Client: The target is an acyl carrier protein from Streptomyces: MSDVSADFAARQESLRRNWCALLGVEEPAPEQNFFELGGDSMAAMELISRVHGETGCELPLDVLFTDGSLGELESAMR

The starting binder is a nanobody: EVQLLESGGGEVQPGGSLRLSCAASGFTVSENLVHWYRQAPGKQREWVSTITSDGRTLFASSVKGRFTISRDNAKNTLYLQMSSLRAEDTAVYYCAKDKTGYVFNPDWYYWGQGTLVTVKP

Predicted starting complex, target first:
């Protein structure tokens, strides 16, 4: 079996960097909400793709599309 | 103007099946990401399923394998086929489409009025 997942710190770094890049914010904060900051479903699919490509981690789609906050995403990906 | 009209809800026995429809106007379903959401009484509205413009289908873990999503481009209509229904699937079901992004918009989707699905105990 193959484990392509990165450890949590690497997954968190990838998520935060791509979050900021796609939303145009300078610093990540756990209270930020993807859709309230101007993200749309296309950008959400791009975030998922980038994090998966960099770390092998599948972001929890239920959390992203239901809640949308960075903090909840990070909590759910542990 | 974007409008979404859900229909097809009703009462169904556990293990039963139901097909929901979402008639769309003001945009082309096949050129957008379109979603199904649901909300049970007293609970947060939760994501159920998405179909992308290129036809990929995505599902919440709680419904994967039981629900399918499709569209009829000639009718500009989105469908949710639900099967193996359970009591926890009881909810008002909404279809949704993204709004054009604006940072201070308090609502990030256009929503329909919803259609009630009740799975009888």
């Amino acid at each position: 079996m193959s484990d392509v997942s990165a450890d949590f710190a690497a997954r968190q770094e990838s998520l935060r960097r791509n979050w900021c890049a796609l939303l145009g914010v300078e610093e990540p904060a756990p209270e930020q909400n993807f859709f309230e900051l101007g993200g749309d479903s296309m950008a959400a699919m791009e975030l998922i793709s980038r994090v998966h490509g960099e770390t092998g981690c599948e972001l929890p789609l239920d959390v992203l599309f239901t809640d949308g906050s960075l903090g909840e995403l990070e909590s759910a990906m542990r | 103007e974007v409008q979404l009209l859900e229909s097809g809800g009703g009462e169904v026995q556990p293990g039963g099946s139901l097909r929901l429809s979402c008639a769309a106007s003001g945009f082309t379903v096949s050129e957008n990401l379109v979603h199904w959401y649901r909300q049970a009484p007293g609970k947060q509205r939760e994501w159920v399923s998405t179909i992308t413009s290129d036809g990929r289908t995505l599902f919440a873990s709680s419904v994967k394998g039981r629900f399918t999503i499709s569209r009829d481009n000639a009718k500009n209509t989105l469908y949710l086929q639900m099967s193996s229904l359970r009591a926890e699937d009881t909810a008002v079901y909404y279809c949704a489409k993204d709004k054009t992004g604006y940072v201070f918009n308090p609502d990030w989707y256009y929503w329909g009025q919803g259609t009630l699905v009740t799975v009888k105990p």

Consultant: Every structure and binding outcome here is a computed prediction, not a measurement.

Client: With the starting binder as the baseline, which way would binding move if it acquired D98A and W108Y?

Consultant: Downward, the predictions say. In the baseline's CDR3 loop, D98 hydrogen-bonds to the side chain and backbone of target S41, while W108 rests against target F35. Alanine cannot make those bonds, and tyrosine offers a smaller ring. The mutant has no reliable bound arrangement, and the two substitutions' effects cannot be separated.

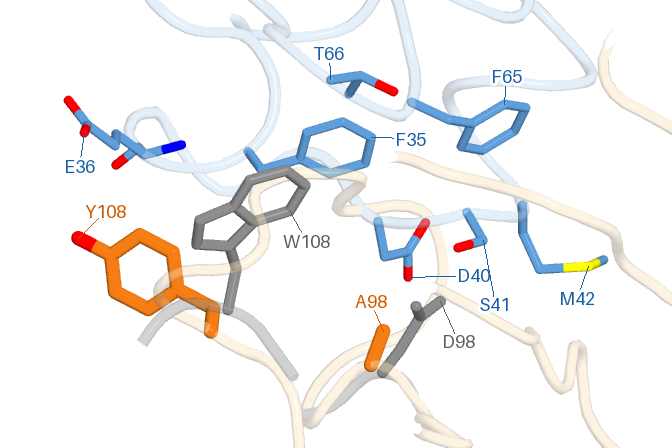
D98A and W108Y overlaid on the baseline pose, with old side chains gray, new ones orange and target residues, including F35, D40 and S41, blue. Here and below, any dashes link polar atoms that lie close in one sampled model; the description keeps to bonds found in a majority of the models.

Client: Is binding impaired by F59Y in the binder?

Consultant: Yes, predicted binding is impaired. F59, in CDR2, only grazes target D62, yet adding a hydroxyl leaves the binder's placement uncertain. So faint a contact does not explain the loss.

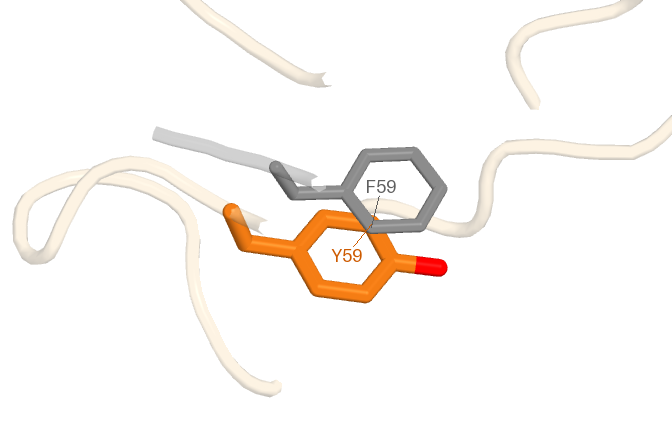
F59Y in close-up, with no target residue near enough to draw.

Client: Would swapping the baseline for the D98L mutant improve our hit?

Consultant: No, it is a predicted setback. Binder D98 sits near target D40, another negative charge, so a neutral residue might seem attractive. But leucine's side chain cannot hydrogen-bond to target S41, which may be why no convincing complex emerges.

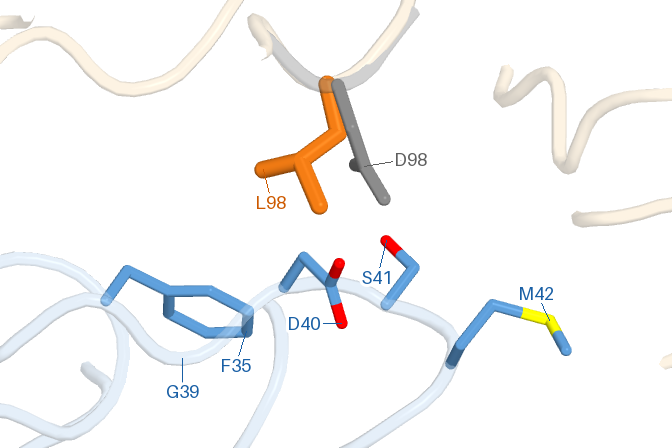
D98L overlaid on the baseline pose, near target F35, D40, S41 and M42.

Client: If we make D98T in the binder, do we lose affinity?

Consultant: Yes, predicted affinity falls, and the pose becomes unreliable. Threonine can form hydrogen bonds, but its shorter, branched side chain probably cannot meet target S41 the way aspartate does.

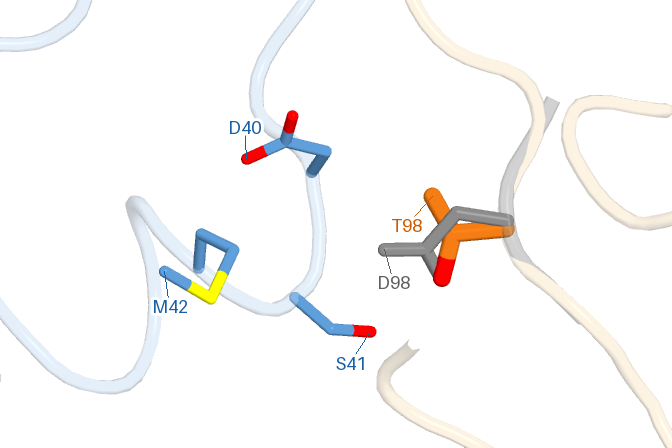
D98T overlaid on the baseline pose, beside target D40, S41 and M42.

Client: Suppose the baseline acquires W108M. Where does binding go?

Consultant: Down, by prediction. Tryptophan presents a broad, rigid ring system to target F35. Methionine is hydrophobic too, but slimmer and more flexible, and the mutant has no clear placement. Hydrophobicity alone seems insufficient here.

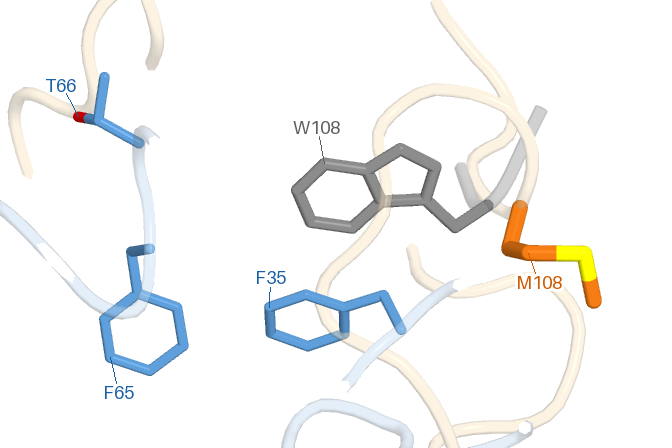
W108M overlaid on the baseline pose, with target F35, F65 and T66.

Client: Does the binder substitution D98N impair binding?

Consultant: Yes, it is predicted to. Asparagine keeps roughly aspartate's shape and removes the like charge beside target D40, yet gives no dependable pose. This suggests that the carboxylate's ability to accept hydrogen bonds from target S41 outweighs any repulsion.

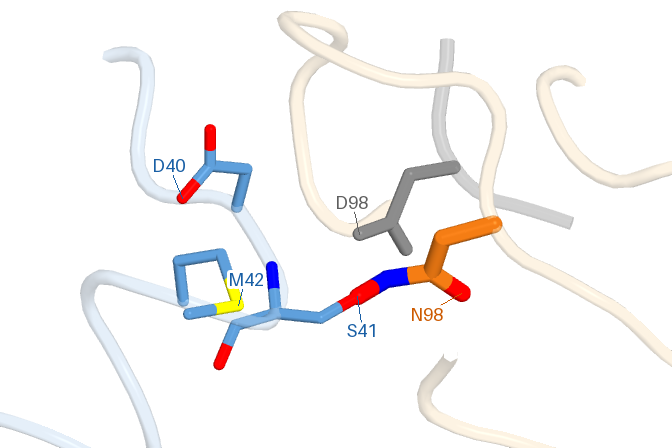
D98N beside target D40, S41 and M42.

Client: Would a mutant with L33Q and Y109E improve on the baseline?

Consultant: No, expect a setback. Binder L33, in CDR1, lies against target S41 and M42, while binder Y109, in CDR3, just brushes target F35, S41 and F65. Both replacements are more polar, and the bound arrangement is unresolved. Losing hydrophobic contact with M42 is a plausible cause, but neither substitution appears alone.

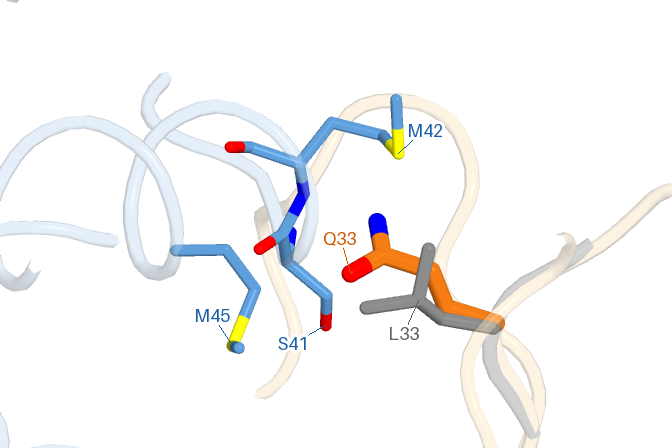
L33Q overlaid on the baseline pose, with target S41, M42 and M45.

Client: Do we lose affinity with F59D in the binder?

Consultant: Yes, computed affinity drops, with no trustworthy pose. Aspartate might repel target D62, but neutral tyrosine also fares worse here. Perhaps the phenylalanine supports the nanobody's own structure; its light contact with the target settles nothing.

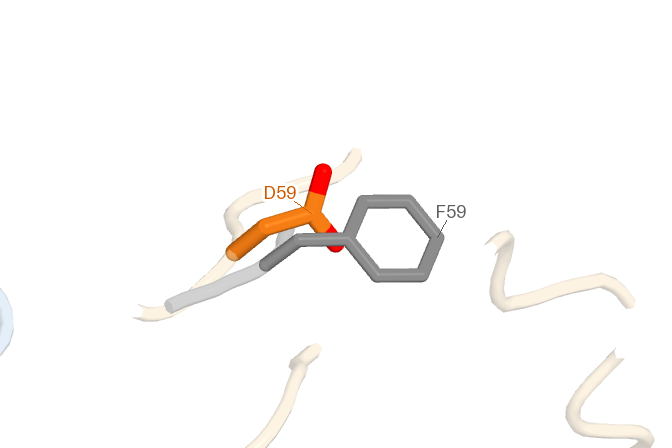
F59D in close-up, with no target residue within drawing range.

Client: If the baseline takes on W108N, which way does binding move?

Consultant: Downward in the predictions, and the placement is uncertain. Small, polar asparagine is unlikely to replace tryptophan's contact with target F35. Together with the methionine result, this points to a preference for an aromatic ring.

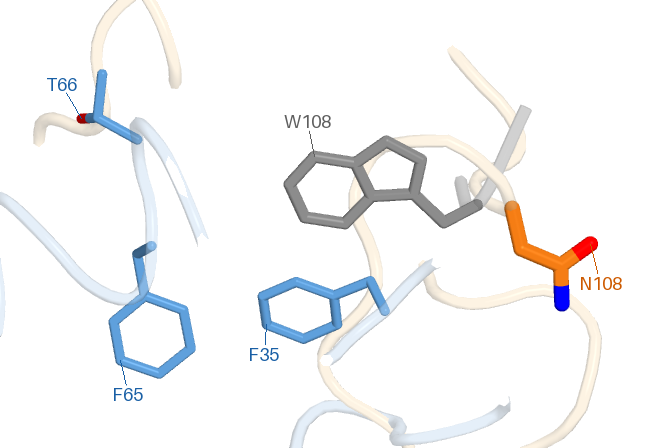
W108N overlaid on the baseline pose, with target F35, F65 and T66.

Client: Is binding impaired when the binder carries L33H and D98G?

Consultant: Yes, modelled binding suffers, and no clear complex emerges. Histidine puts a polar ring where leucine meets target S41 and M42, and glycine removes the side chain that bonds to S41. Either or both could be responsible.

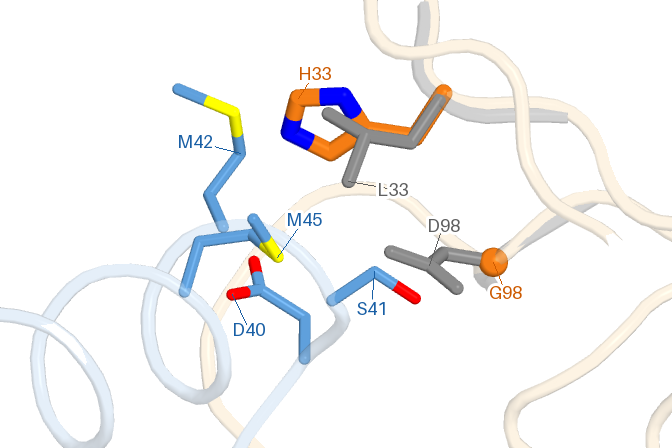
L33H and D98G overlaid on the baseline pose, with target D40, S41, M42 and M45.

Client: Would trading the baseline for the V103G mutant improve our hit?

Consultant: Yes, it is a predicted improvement, and it becomes the baseline. V103, in the binder's CDR3, only skims target L37, and glycine only skims target E36, so contacts do not explain the gain. Glycine's backbone freedom may let the loop settle more comfortably.

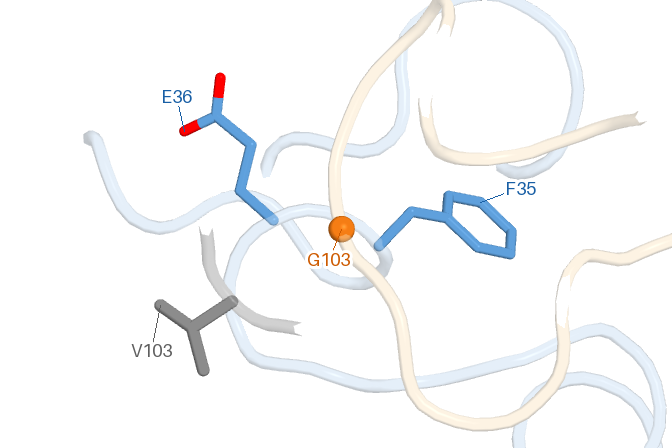
V103G with the old binder overlaid on the new pose, near target F35 and E36.

Client: If we make L33I in this baseline, do we lose affinity?

Consultant: No, predicted affinity rises greatly, and L33I joins V103G in the baseline. Leucine at this stage touches target S41, M42 and M45. Isoleucine keeps S41 and M42, while T52 and R56 in the binder's CDR2 now press against M45. It is similarly hydrophobic but branches closer to the backbone, which may make room for that neighbouring loop.

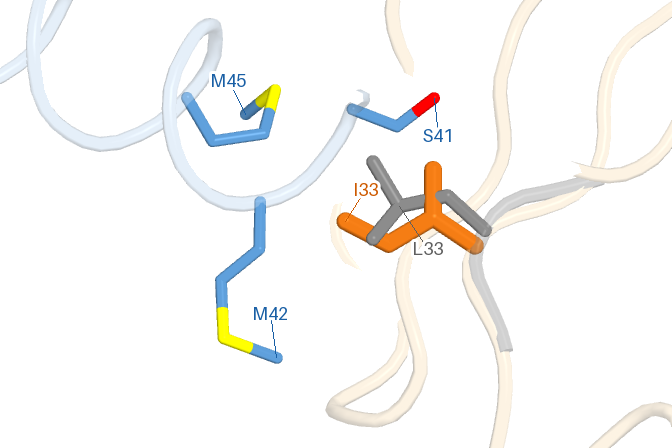
L33I beside target S41, M42 and M45.

Client: Imagine the baseline now acquires D98L and W108N. Which way would binding move?

Consultant: Sharply downward, by prediction. Binder D98 still bonds to target S41, and binder W108 now lies against target N33, F35 and E36. The mutant has no credible pose. Each substitution is unfavorable alone in the starting binder, and the improved baseline does not rescue the pair.

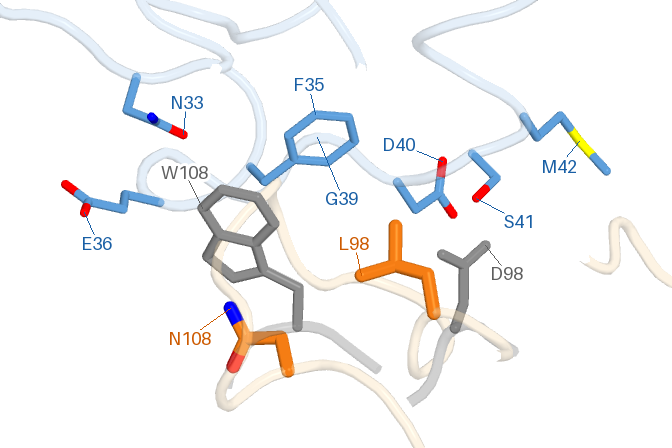
D98L and W108N overlaid on the baseline pose, with target N33, F35, E36, D40 and S41.

Client: Is binding impaired by P106E and W108F in the binder?

Consultant: Not at all; predicted binding is enhanced, and both enter the baseline. Phenylalanine keeps an aromatic ring against target F35 and E36, giving up N33. Binder position 106, also in CDR3, makes no lasting target contact as proline or glutamate, though it could affect loop shape. Neither substitution can take the credit alone.

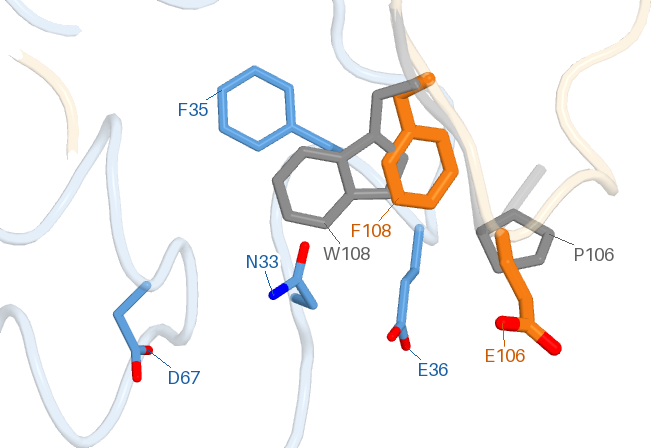
W108F and P106E, with target N33, F35, E36 and D67.

Client: Would the R56F mutant be an improvement on this baseline?

Consultant: No, the predictions show a setback. Binder R56 now only brushes target M45, whereas phenylalanine sits firmly against it. That looks like a good hydrophobic match, so the contacts leave the loss unexplained. Closer packing does not guarantee a better design.

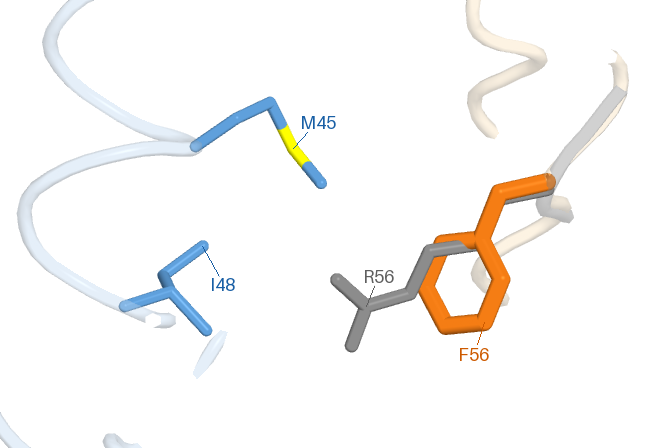
R56F near target M45 and I48.

Client: If we put D98V into the binder, does affinity fall?

Consultant: Yes, predicted affinity falls steeply, with no reliable pose. Valine's branched hydrocarbon offers nothing to accept hydrogen bonds from target S41, consistent with the other losses at this position.

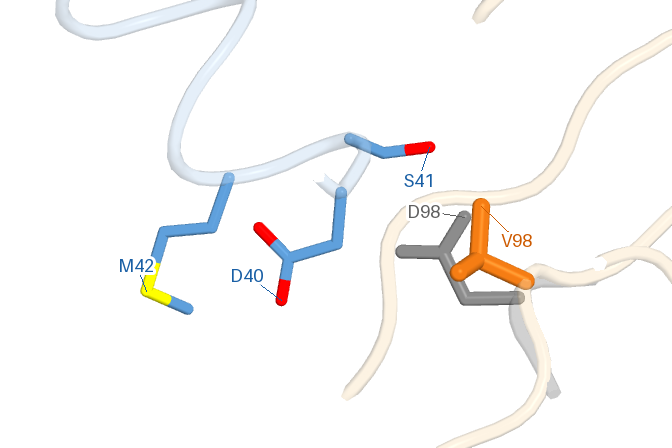
D98V overlaid on the baseline pose, beside target D40, S41 and M42.

Client: And where would binding go if the baseline acquired D98Y?

Consultant: Far downward, according to the predictions, and again the placement is uncertain. Tyrosine has a hydroxyl, but at the end of a bulky ring, probably too far out to reproduce aspartate's bonds to target S41.

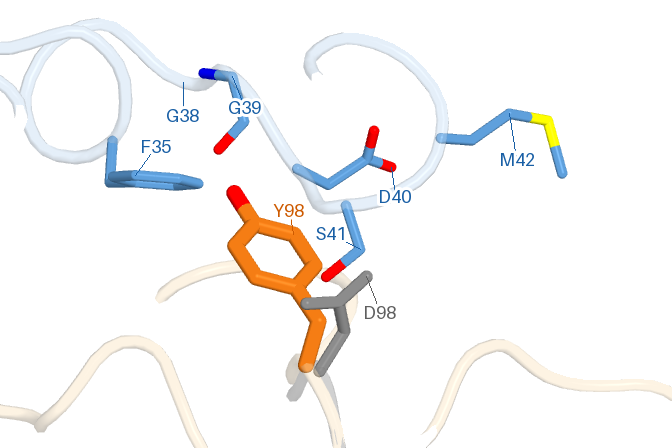
D98Y overlaid on the baseline pose, with target F35 and G38 through M42.

Client: Does I33Y in the binder impair binding?

Consultant: Yes, predicted binding is severely impaired. Tyrosine keeps contact with target S41 and M42 and reaches M45 too. However, binder T52 loses its packing against target M45, as does binder H35 against target F65. The larger ring seems to gain its contact at its neighbours' expense.

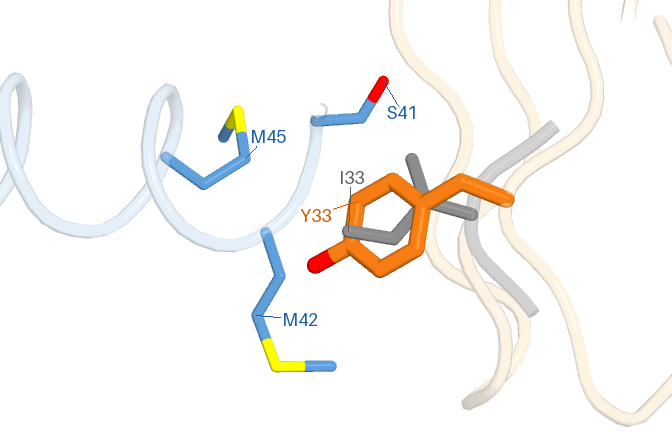
I33Y beside target S41, M42 and M45.

Client: Which design comes out best overall?

Consultant: The binder carrying L33I, V103G, P106E and W108F. It is predicted to bind far better than the start, with a confidently modelled interface. Its sequence is: EVQLLESGGGEVQPGGSLRLSCAASGFTVSENIVHWYRQAPGKQREWVSTITSDGRTLFASSVKGRFTISRDNAKNTLYLQMSSLRAEDTAVYYCAKDKTGYGFNEDFYYWGQGTLVTVKP

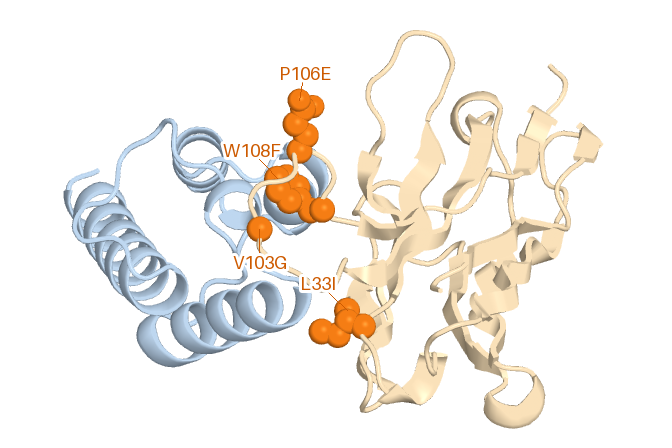
The whole final complex, with the target pale blue, the binder pale orange and side chains that differ from the start as orange spheres.

Client: What does this target want from a binder?

Consultant: The predictions favor precise hydrogen bonding to target S41, flanked by well-fitted hydrophobic contacts. Binder D98 and H35 supply those bonds, and aspartate outperforms every replacement tried at 98 despite the nearby target D40. At binder position 33, they favor isoleucine against target S41 and M42, leaving target M45 to binder T52 and L58. At binder position 108, they favor an aromatic ring against target F35 and E36, with phenylalanine doing best in the company of E106. Glycine at 103 and phenylalanine at 59 are also preferred, though neither makes much contact.

The nanobody's framework carries another part of the modelled interface. Its Y37 bonds to the backbone of target F65, its W47 covers target L61, D62 and F65, its S61 bonds to target D62, and its Q44 meets target T66. No mutant varies these, so the case for keeping them rests on contacts alone.

In the binder, the predictions argue against trading away D98 to relieve charge repulsion, putting methionine or asparagine at 108, and adding a bulky ring at 33 or 56 just to touch more of the target.